Mutational refinement of a minibinder against an ArnR1-like protein

The target was the ArnR1-like winged helix-turn-helix domain-containing protein from a Desulfurococcaceae archaeon.

Target sequence: MVRGSPSTQAVAILEIAAKLGGVVSGEALYAELRKLSDISFGEFLRLLMVLELRGLVRVTTASESRFFIHLTERAIKILTTRELPEEE

Starting minibinder sequence: SFAEEIEELLEAFAENDPPVFREKAERLQRNRELREYFYAWLQRWVGWALRGSPDADDARKEELRALLRKLGEGGSAEAFLEFFRAFLAFQ

Structure prediction before any mutation:
């Protein structure tokens, strides 16, 4: 059970998406995140919205009920170099 | 940019700062292109929230849809607060 700040949860989202191959369904990503925290679906979506706005993920819609989360090159660079997402 | 404006609105909500949130919401409402971009962007996210919660009560689903429609019709800053409170509590 992970008790973390929003930035910790956002990093976990990026790390899980990378572990799953860099393109992952929203459902699969949420399921993995739930193993680590008691985050609500609404809060998960809010974190994804922020990540998309910051250019760390790109979300595509496959159908009305499904979407995929794509890590951007910027996100991968942050994960592999351990740099903060430009906010210190 | 549109993305920066939306991020600032979301941050003001997360920090629970109603005066700042109201200011950002009103600024967003005054720019038609930003408002239309935001509403279209929100429609996708609400769609996912509704379908990702198949067991959610029909009344809760309709409440979220109604709040989204209110925003698309040029809702007030209070309508923005109602929407985001309902959205984050939705499950």
């Amino acid at each position: 059970m992970v008790r973390g700040s929003p930035s910790t949860q956002a990093v976990a989202i990026l790390e899980i998406a990378a572990k799953l191959g860099g393109v992952v369904s929203g459902e699969a990503l949420y399921a993995e995140l739930r193993k680590l925290s008691d985050i609500s679906f609404g809060e998960f979506l809010r974190l994804l919205m922020v990540l998309e706005l910051r250019g760390l993920v790109r979300v595509t819609t496959a159908s009305e009920s499904r979407f995929f989360i794509h890590l951007t090159e910027r996100a991968i660079k942050i994960l592999t170099t351990r740099e903060l997402p430009e906010e210190e | 940019s549109f993305a920066e404006e939306i991020e600032e609105l979301l941050e003001a909500f997360a920090e629970n700062d109603p005066p700042v949130f109201r200011e950002k919401a009103e600024r967003l409402q005054r720019n038609r292109e930003l408002r239309e971009y935001f509403y279209a962007w929100l429609q996708r996210w609400v769609g996912w929230a509704l379908r990702g919660s198949p067991d959610a009560d029909d009344a809760r689903k309709e409440e979220l849809r109604a709040l989204l429609r209110k925003l698309g019709e040029g809702g007030s800053a209070e309508a923005f607060l109602e929407f985001f409170r309902a959205f984050l509590a939705f499950q």

Nothing was measured in the laboratory, and all structures and effects on binding were computational predictions.

The first trial changed binder glutamate 7 to glutamine and leucine 42 to valine. Glu7, in helix 1, had formed a salt bridge with target Arg54, while Leu42, in helix 3, had grazed target Met49. When assessed, the variant was predicted to underperform its parent, the starting design. It could not be placed reliably on the target, so no contacts were available to explain the loss.

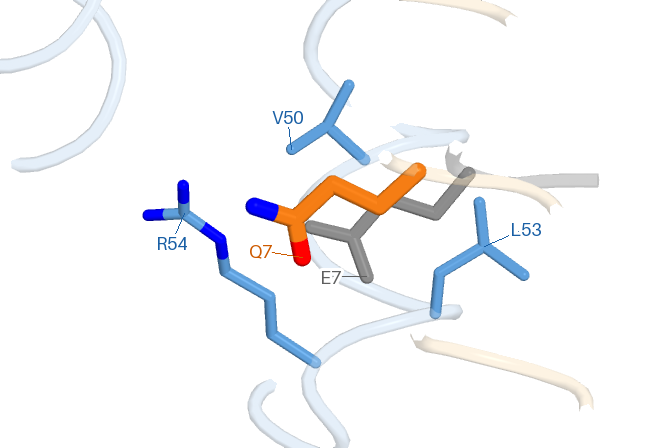
Binder glutamate 7 (gray, old) to glutamine (orange, new), with target Val50, Leu53 and Arg54 (blue). Only one of the repeated predictions is pictured each time, with dashes for its possible hydrogen bonds; some don't hold up in repeat predictions, and the text doesn't count them.

The second trial changed alanine 14 to valine and arginine 44 to phenylalanine. Ala14 had brushed target Arg46, and Arg44 had lacked a steady partner. The variant's predicted binding fell far below the parent's. Its pose was uncertain, leaving the cause unresolved.

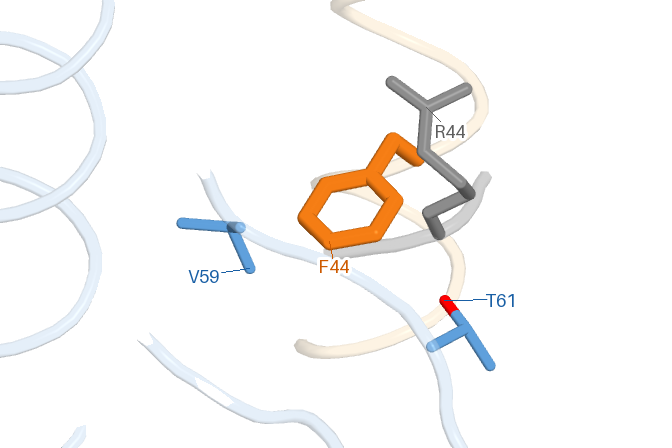
Arginine 44 to phenylalanine, with target Val59 and Thr61.

The third trial combined alanine 14 to proline, tryptophan 41 to phenylalanine and phenylalanine 87 to alanine. Trp41 had lain against target Met49 and Leu53 and hydrogen-bonded to Glu52, while Phe87, in helix 5, had covered target Leu45 and Met49. This binder was predicted to hold the target less well than the parent. No dependable pose emerged, but proline may have distorted helix 1, and alanine at 87 offered little hydrophobic surface.

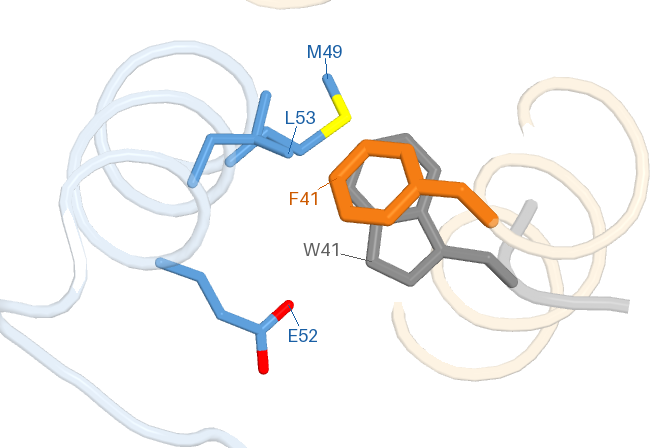
Tryptophan 41 to phenylalanine, with target Met49, Glu52 and Leu53.

The fourth trial changed arginine 44 to glutamine, tryptophan 45 to tyrosine and glycine 52 to histidine, all in helix 3. Trp45 had rested on target Leu45, Leu48, Met49 and Val59, and Gly52 had just reached target Phe41. Predicted affinity climbed, and the variant became the parent. Tyr45 kept most of that packing and hydrogen-bonded to target Glu52, His52 settled against target Phe41, and Gln44 grazed target Val59 and Phe67. Tyrosine plausibly suited a hydrophobic patch with an acidic edge, although its contribution was not isolated.

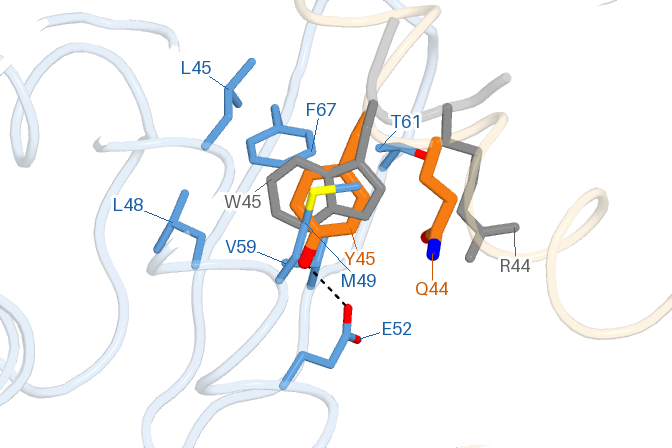
Tryptophan 45 to tyrosine and arginine 44 to glutamine, with target Leu48, Met49, Glu52, Val59 and Phe67.

The fifth trial changed isoleucine 6 to methionine, arginine 85 to alanine and glutamine 91 to asparagine. Ile6 had contacted target Leu53, Arg85 had made no lasting contact, and the terminal Gln91 had brushed target Phe41. In the model, this binder underperformed the parent. Met6 still met target Leu53 and Asn91 skimmed target Ser40 to Gly42, but binder Tyr45 lost target Val59, a possible cost.

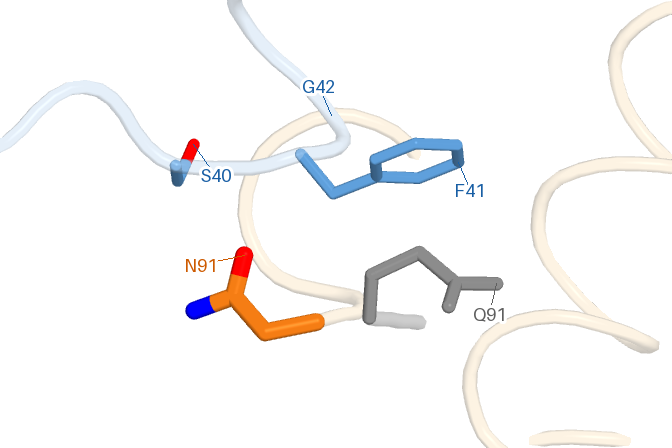
Glutamine 91 to asparagine, with target Ser40, Phe41 and Gly42.

The sixth trial repeated isoleucine 6 to methionine and glutamine 91 to asparagine, leaving Arg85 intact. Predicted binding again trailed the parent's, so the loss did not require the mutation at 85. Asn91 hydrogen-bonded to the backbone of target Gly42, yet binder Tyr45 again left target Val59. Contacts at the mutated sites did not explain the result.

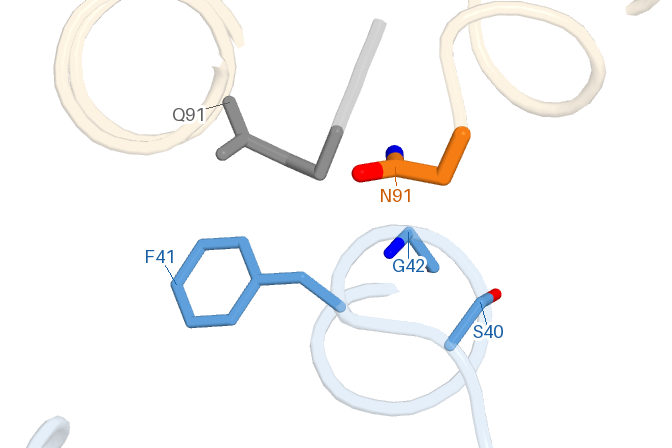
Glutamine 91 to asparagine, beside target Ser40, Phe41 and Gly42.

The seventh trial changed alanine 3 to arginine and tryptophan 48 to isoleucine. Ala3 had touched target Leu53, while Trp48 had spread across target Gly26, Glu27, Phe41, Phe44, Leu45 and Phe67. This binder was predicted to grip better than the parent and replaced it. Arg3 stayed on target Leu53, and Ile48 retained target Phe41, Leu45 and Phe67. The binder shifted, with Gln44 hydrogen-bonding to the backbone of target Val59 and His52 to target Glu27. The smaller side chain may have let helix 3 seat more favorably.

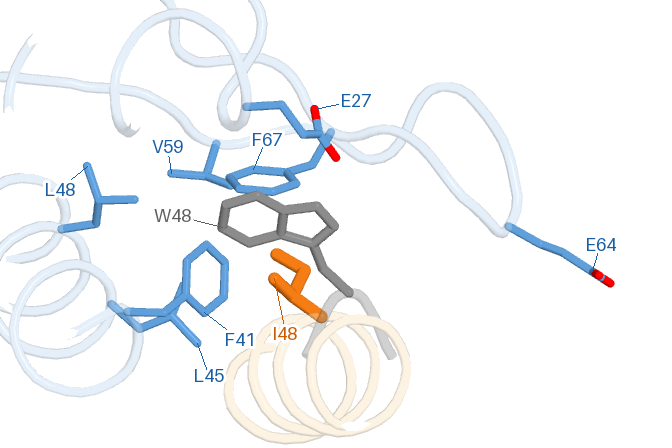
Tryptophan 48 to isoleucine, with target Glu27, Phe41, Leu45 and Phe67.

The eighth trial changed leucine 10 to isoleucine, glutamate 11 to arginine and isoleucine 48 to valine. Leu10 and Glu11 had lightly touched target Leu53 and Arg54, respectively. Computed affinity dropped sharply. Val48 kept isoleucine's partners and Ile10 met target Arg46 and Met49, but Arg11 lay close to target Arg54, suggesting repulsion between the positive charges.

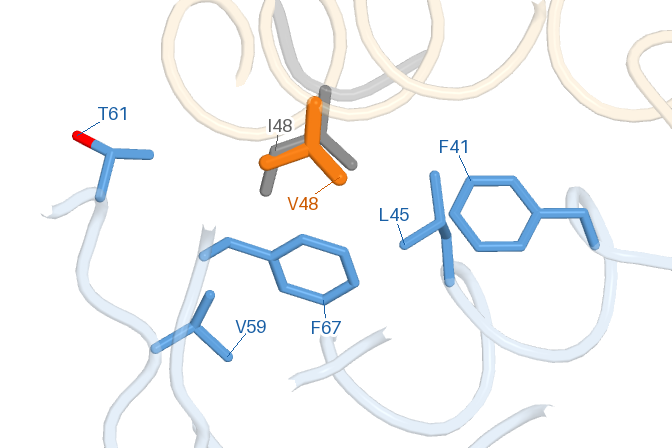
Isoleucine 48 to valine, with target Phe41, Leu45 and Phe67.

The ninth trial changed isoleucine 6 to glutamine, tryptophan 41 to valine and arginine 51 to asparagine. Ile6 and Trp41 had shared target Leu53, and Arg51 had hydrogen-bonded to the backbone of target Glu64. On assessment, the binder was predicted to underperform the parent by a wide margin. Asn51 kept that bond, but Gln6 scarcely reached target Leu53, and Val41 lost target Met49 and Glu52. Poorer coverage of this hydrophobic surface was a likely cause.

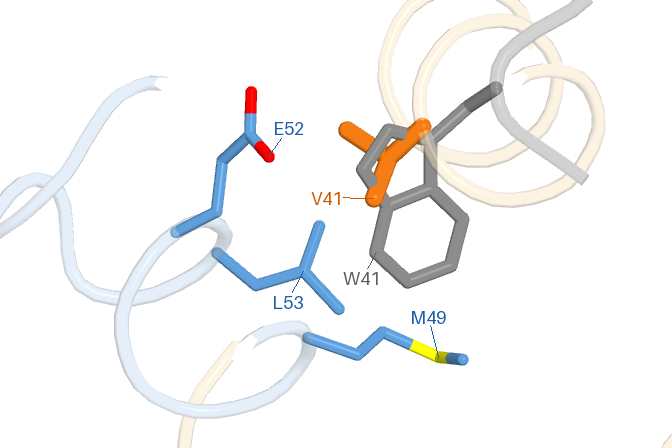
Tryptophan 41 to valine, with target Met49, Glu52 and Leu53.

The tenth trial changed glutamate 7 to alanine, glutamine 44 to arginine and tyrosine 45 to lysine. Glu7 had paired with target Arg54, Gln44 with target Val59, and Tyr45 with target Leu48, Met49, Glu52 and Val59. The variant's modelled binding was far weaker than the parent's. In a shifted pose, Ala7 met target Leu53 and Arg44 had no stable partner. Lys45 formed a salt bridge with target Glu52 but gave up Leu48 and Val59, suggesting that charge pairing could not replace the ring.

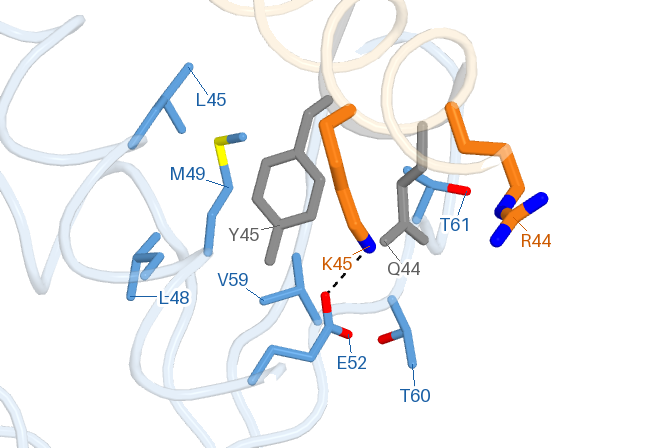
Tyrosine 45 to lysine and glutamine 44 to arginine, with target Leu48, Met49, Glu52 and Val59.

The eleventh trial changed tryptophan 41 to leucine and glutamine 91 to threonine. Trp41 had engaged target Met49, Glu52 and Leu53, and Gln91 had rested on target Gly42. This binder was expected to hold about as well as the parent, which was retained. Thr91 only grazed target Phe41. Leu41 covered target Met49 and Leu53 without a hydrogen bond, implying that packing mattered more there.

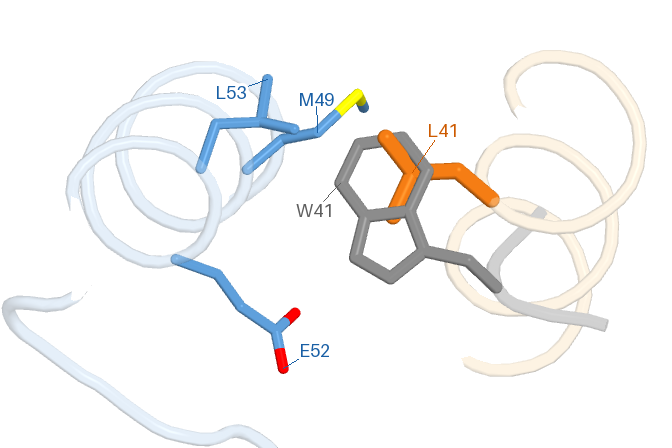
Tryptophan 41 to leucine, with target Met49, Glu52 and Leu53.

The twelfth trial changed glutamate 11 to aspartate and leucine 42 to phenylalanine, at sites that had skimmed target Arg54 and Met49, respectively. Predicted affinity fell. Phe42 pressed against target Met49, but the shorter Asp11 made no steady contact, and binder His52 lost target Glu27 and Phe67. These losses may have outweighed the added packing.

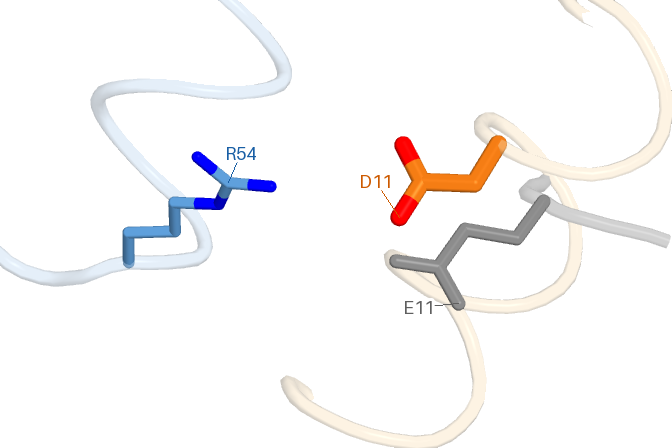
Glutamate 11 to aspartate, with target Arg54.

The thirteenth trial changed tyrosine 45 to isoleucine and glutamine 91 to serine, replacing the ring beside target Leu48 and Glu52 and the side chain on target Gly42. The model placed this binder far below the parent. No trustworthy pose was found, though the loss of tyrosine's ring and hydroxyl was a plausible cause.

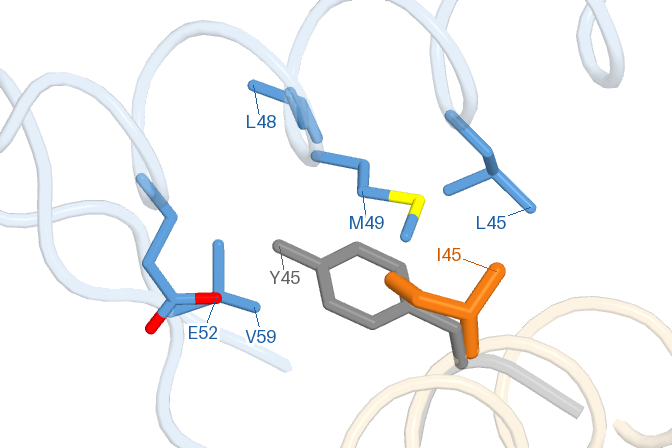
Tyrosine 45 to isoleucine, with target Leu48, Met49, Glu52 and Val59.

The fourteenth trial changed phenylalanine 13 to leucine and glutamine 91 to asparagine. Phe13, in helix 1, had made no consistent target contact. The variant's predicted binding surpassed the parent's, and both mutations were carried forward. Leu13 brushed target Arg46, Asn91 brushed target Ser40 and Phe41, and binder Leu10 gained target Met49 and Val50. Since Asn91 had earlier accompanied losses, closer seating of helix 1 seemed the likelier explanation.

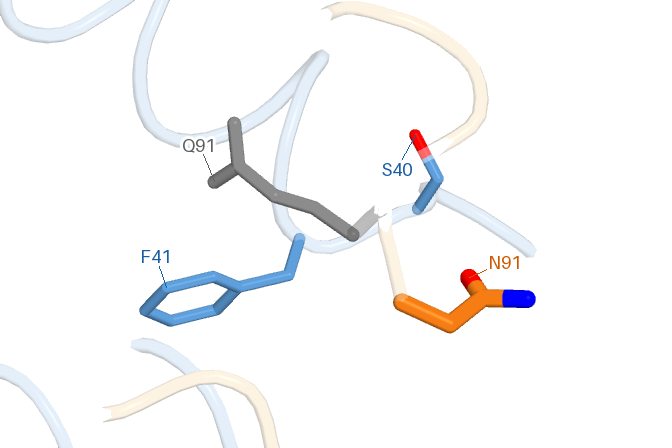
Glutamine 91 to asparagine, with target Ser40 and Phe41 and the old binder superposed on the new pose.

The fifteenth trial changed arginine 51 to aspartate, histidine 52 to glutamate and serine 53 to tryptophan. Arg51 had formed a salt bridge with target Glu64, His52 had contacted target Phe41 and the Ser65 to Phe67 loop, and Ser53 had grazed target Phe41. This binder was predicted to hold far less well than the parent. Glu52 of the binder hydrogen-bonded to that loop's backbone and Trp53 met target Tyr30 and Phe41, but the salt bridge was gone. Two new acids near target Glu64 were probably unfavorable.

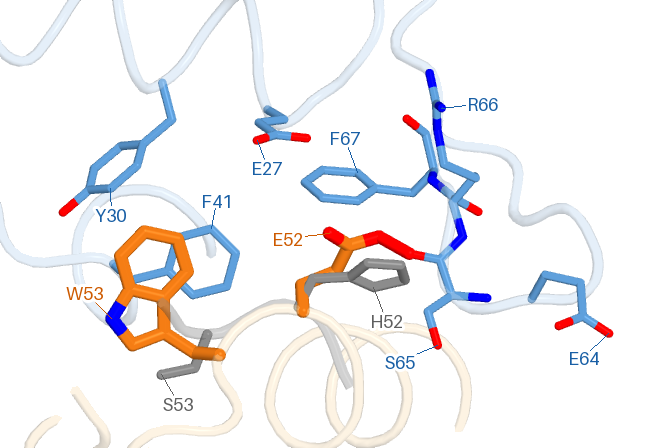
Histidine 52 to glutamate and serine 53 to tryptophan, with target Tyr30, Phe41 and Glu64 to Phe67.

The sixteenth trial paired arginine 51 to aspartate with proline 19 to alanine, at a helix 2 site without a steady target partner. Modelled affinity declined. Asp51 lay against target Ser65 instead of Glu64, and binder His52 lost target Ser65 and Arg66. This again pointed to the charge reversal, although an effect of Ala19 could not be excluded.

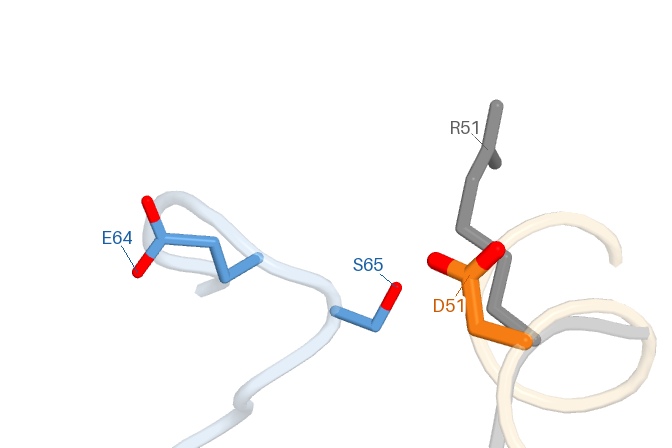
Arginine 51 to aspartate, with target Glu64 and Ser65.

The seventeenth trial changed glutamate 7 to alanine, alanine 14 to glycine and tryptophan 41 to phenylalanine. Glu7 had bridged to target Arg54, Ala14 had grazed target Arg46, and Trp41 had bonded to target Glu52. The binder was predicted to outperform the parent and succeeded it. Ala7 sat against target Leu53 and Arg54, Gly14 skimmed target Pro6 and Arg46, and binder Phe41 covered target Met49, Glu52 and Leu53. Binder Arg3 gained a hydrogen bond to the backbone of target Leu53, and the Leu10 backbone gained one to target Arg46. Smaller side chains perhaps let helix 1 approach more closely.

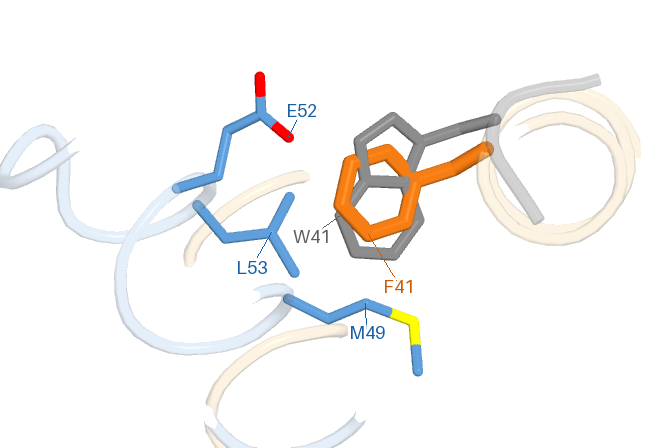
Tryptophan 41 to phenylalanine, beside target Met49, Glu52 and Leu53.

The eighteenth trial changed isoleucine 6 to methionine and glutamine 44 to arginine. Ile6 had rested on target Leu53, and Gln44 had bonded to the backbone of target Val59. Predicted binding exceeded the parent's, and the variant was kept. Both contacts survived, and Arg44 added a salt bridge with target Glu52, a likely source of the gain. Arg44 had found no such partner in the starting design or alongside Lys45, so its value apparently depended on its neighbors.

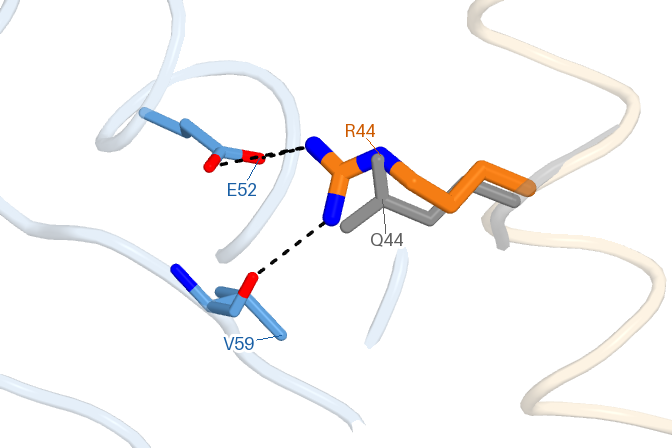
Glutamine 44 to arginine, with target Glu52 and Val59.

This variant was the best overall, with a confidently modelled interface and predicted binding far better than that of the starting design.

Final sequence: SFREEMAELLEALGENDPPVFREKAERLQRNRELREYFYAFLQRYVGIALRHSPDADDARKEELRALLRKLGEGGSAEAFLEFFRAFLAFN

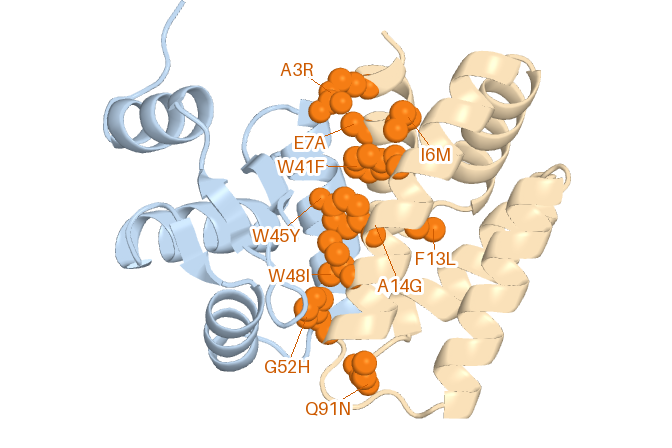
The final complex, with the target pale blue, the binder pale orange and side chains that differ from the start as orange spheres.

Although no mutation was tested alone, the predictions favored hydrophobic coverage of the target helix from Leu45 to Leu53, bordered by polar contacts. On binder helix 3, this meant tyrosine at 45 and arginine at 44 to engage target Glu52 and Val59, a residue at 41 large enough to span target Met49 and Leu53, and a compact isoleucine at 48. Arginine at 51 and histidine at 52 suited the target loop from Glu64 to Phe67. On helix 1, the predictions favored hydrophobic residues at 6 and 10, small ones at 7 and 14, and glutamate at 11 opposite target Arg54, while Phe87 and Leu88 of helix 5 completed the packing. They disfavored designs with a positive charge at 11, aspartate at 51, valine at 41 or no aromatic ring at 45. Several retained mutations had first appeared in poorer designs, so these preferences seemed to depend on the surrounding sequence.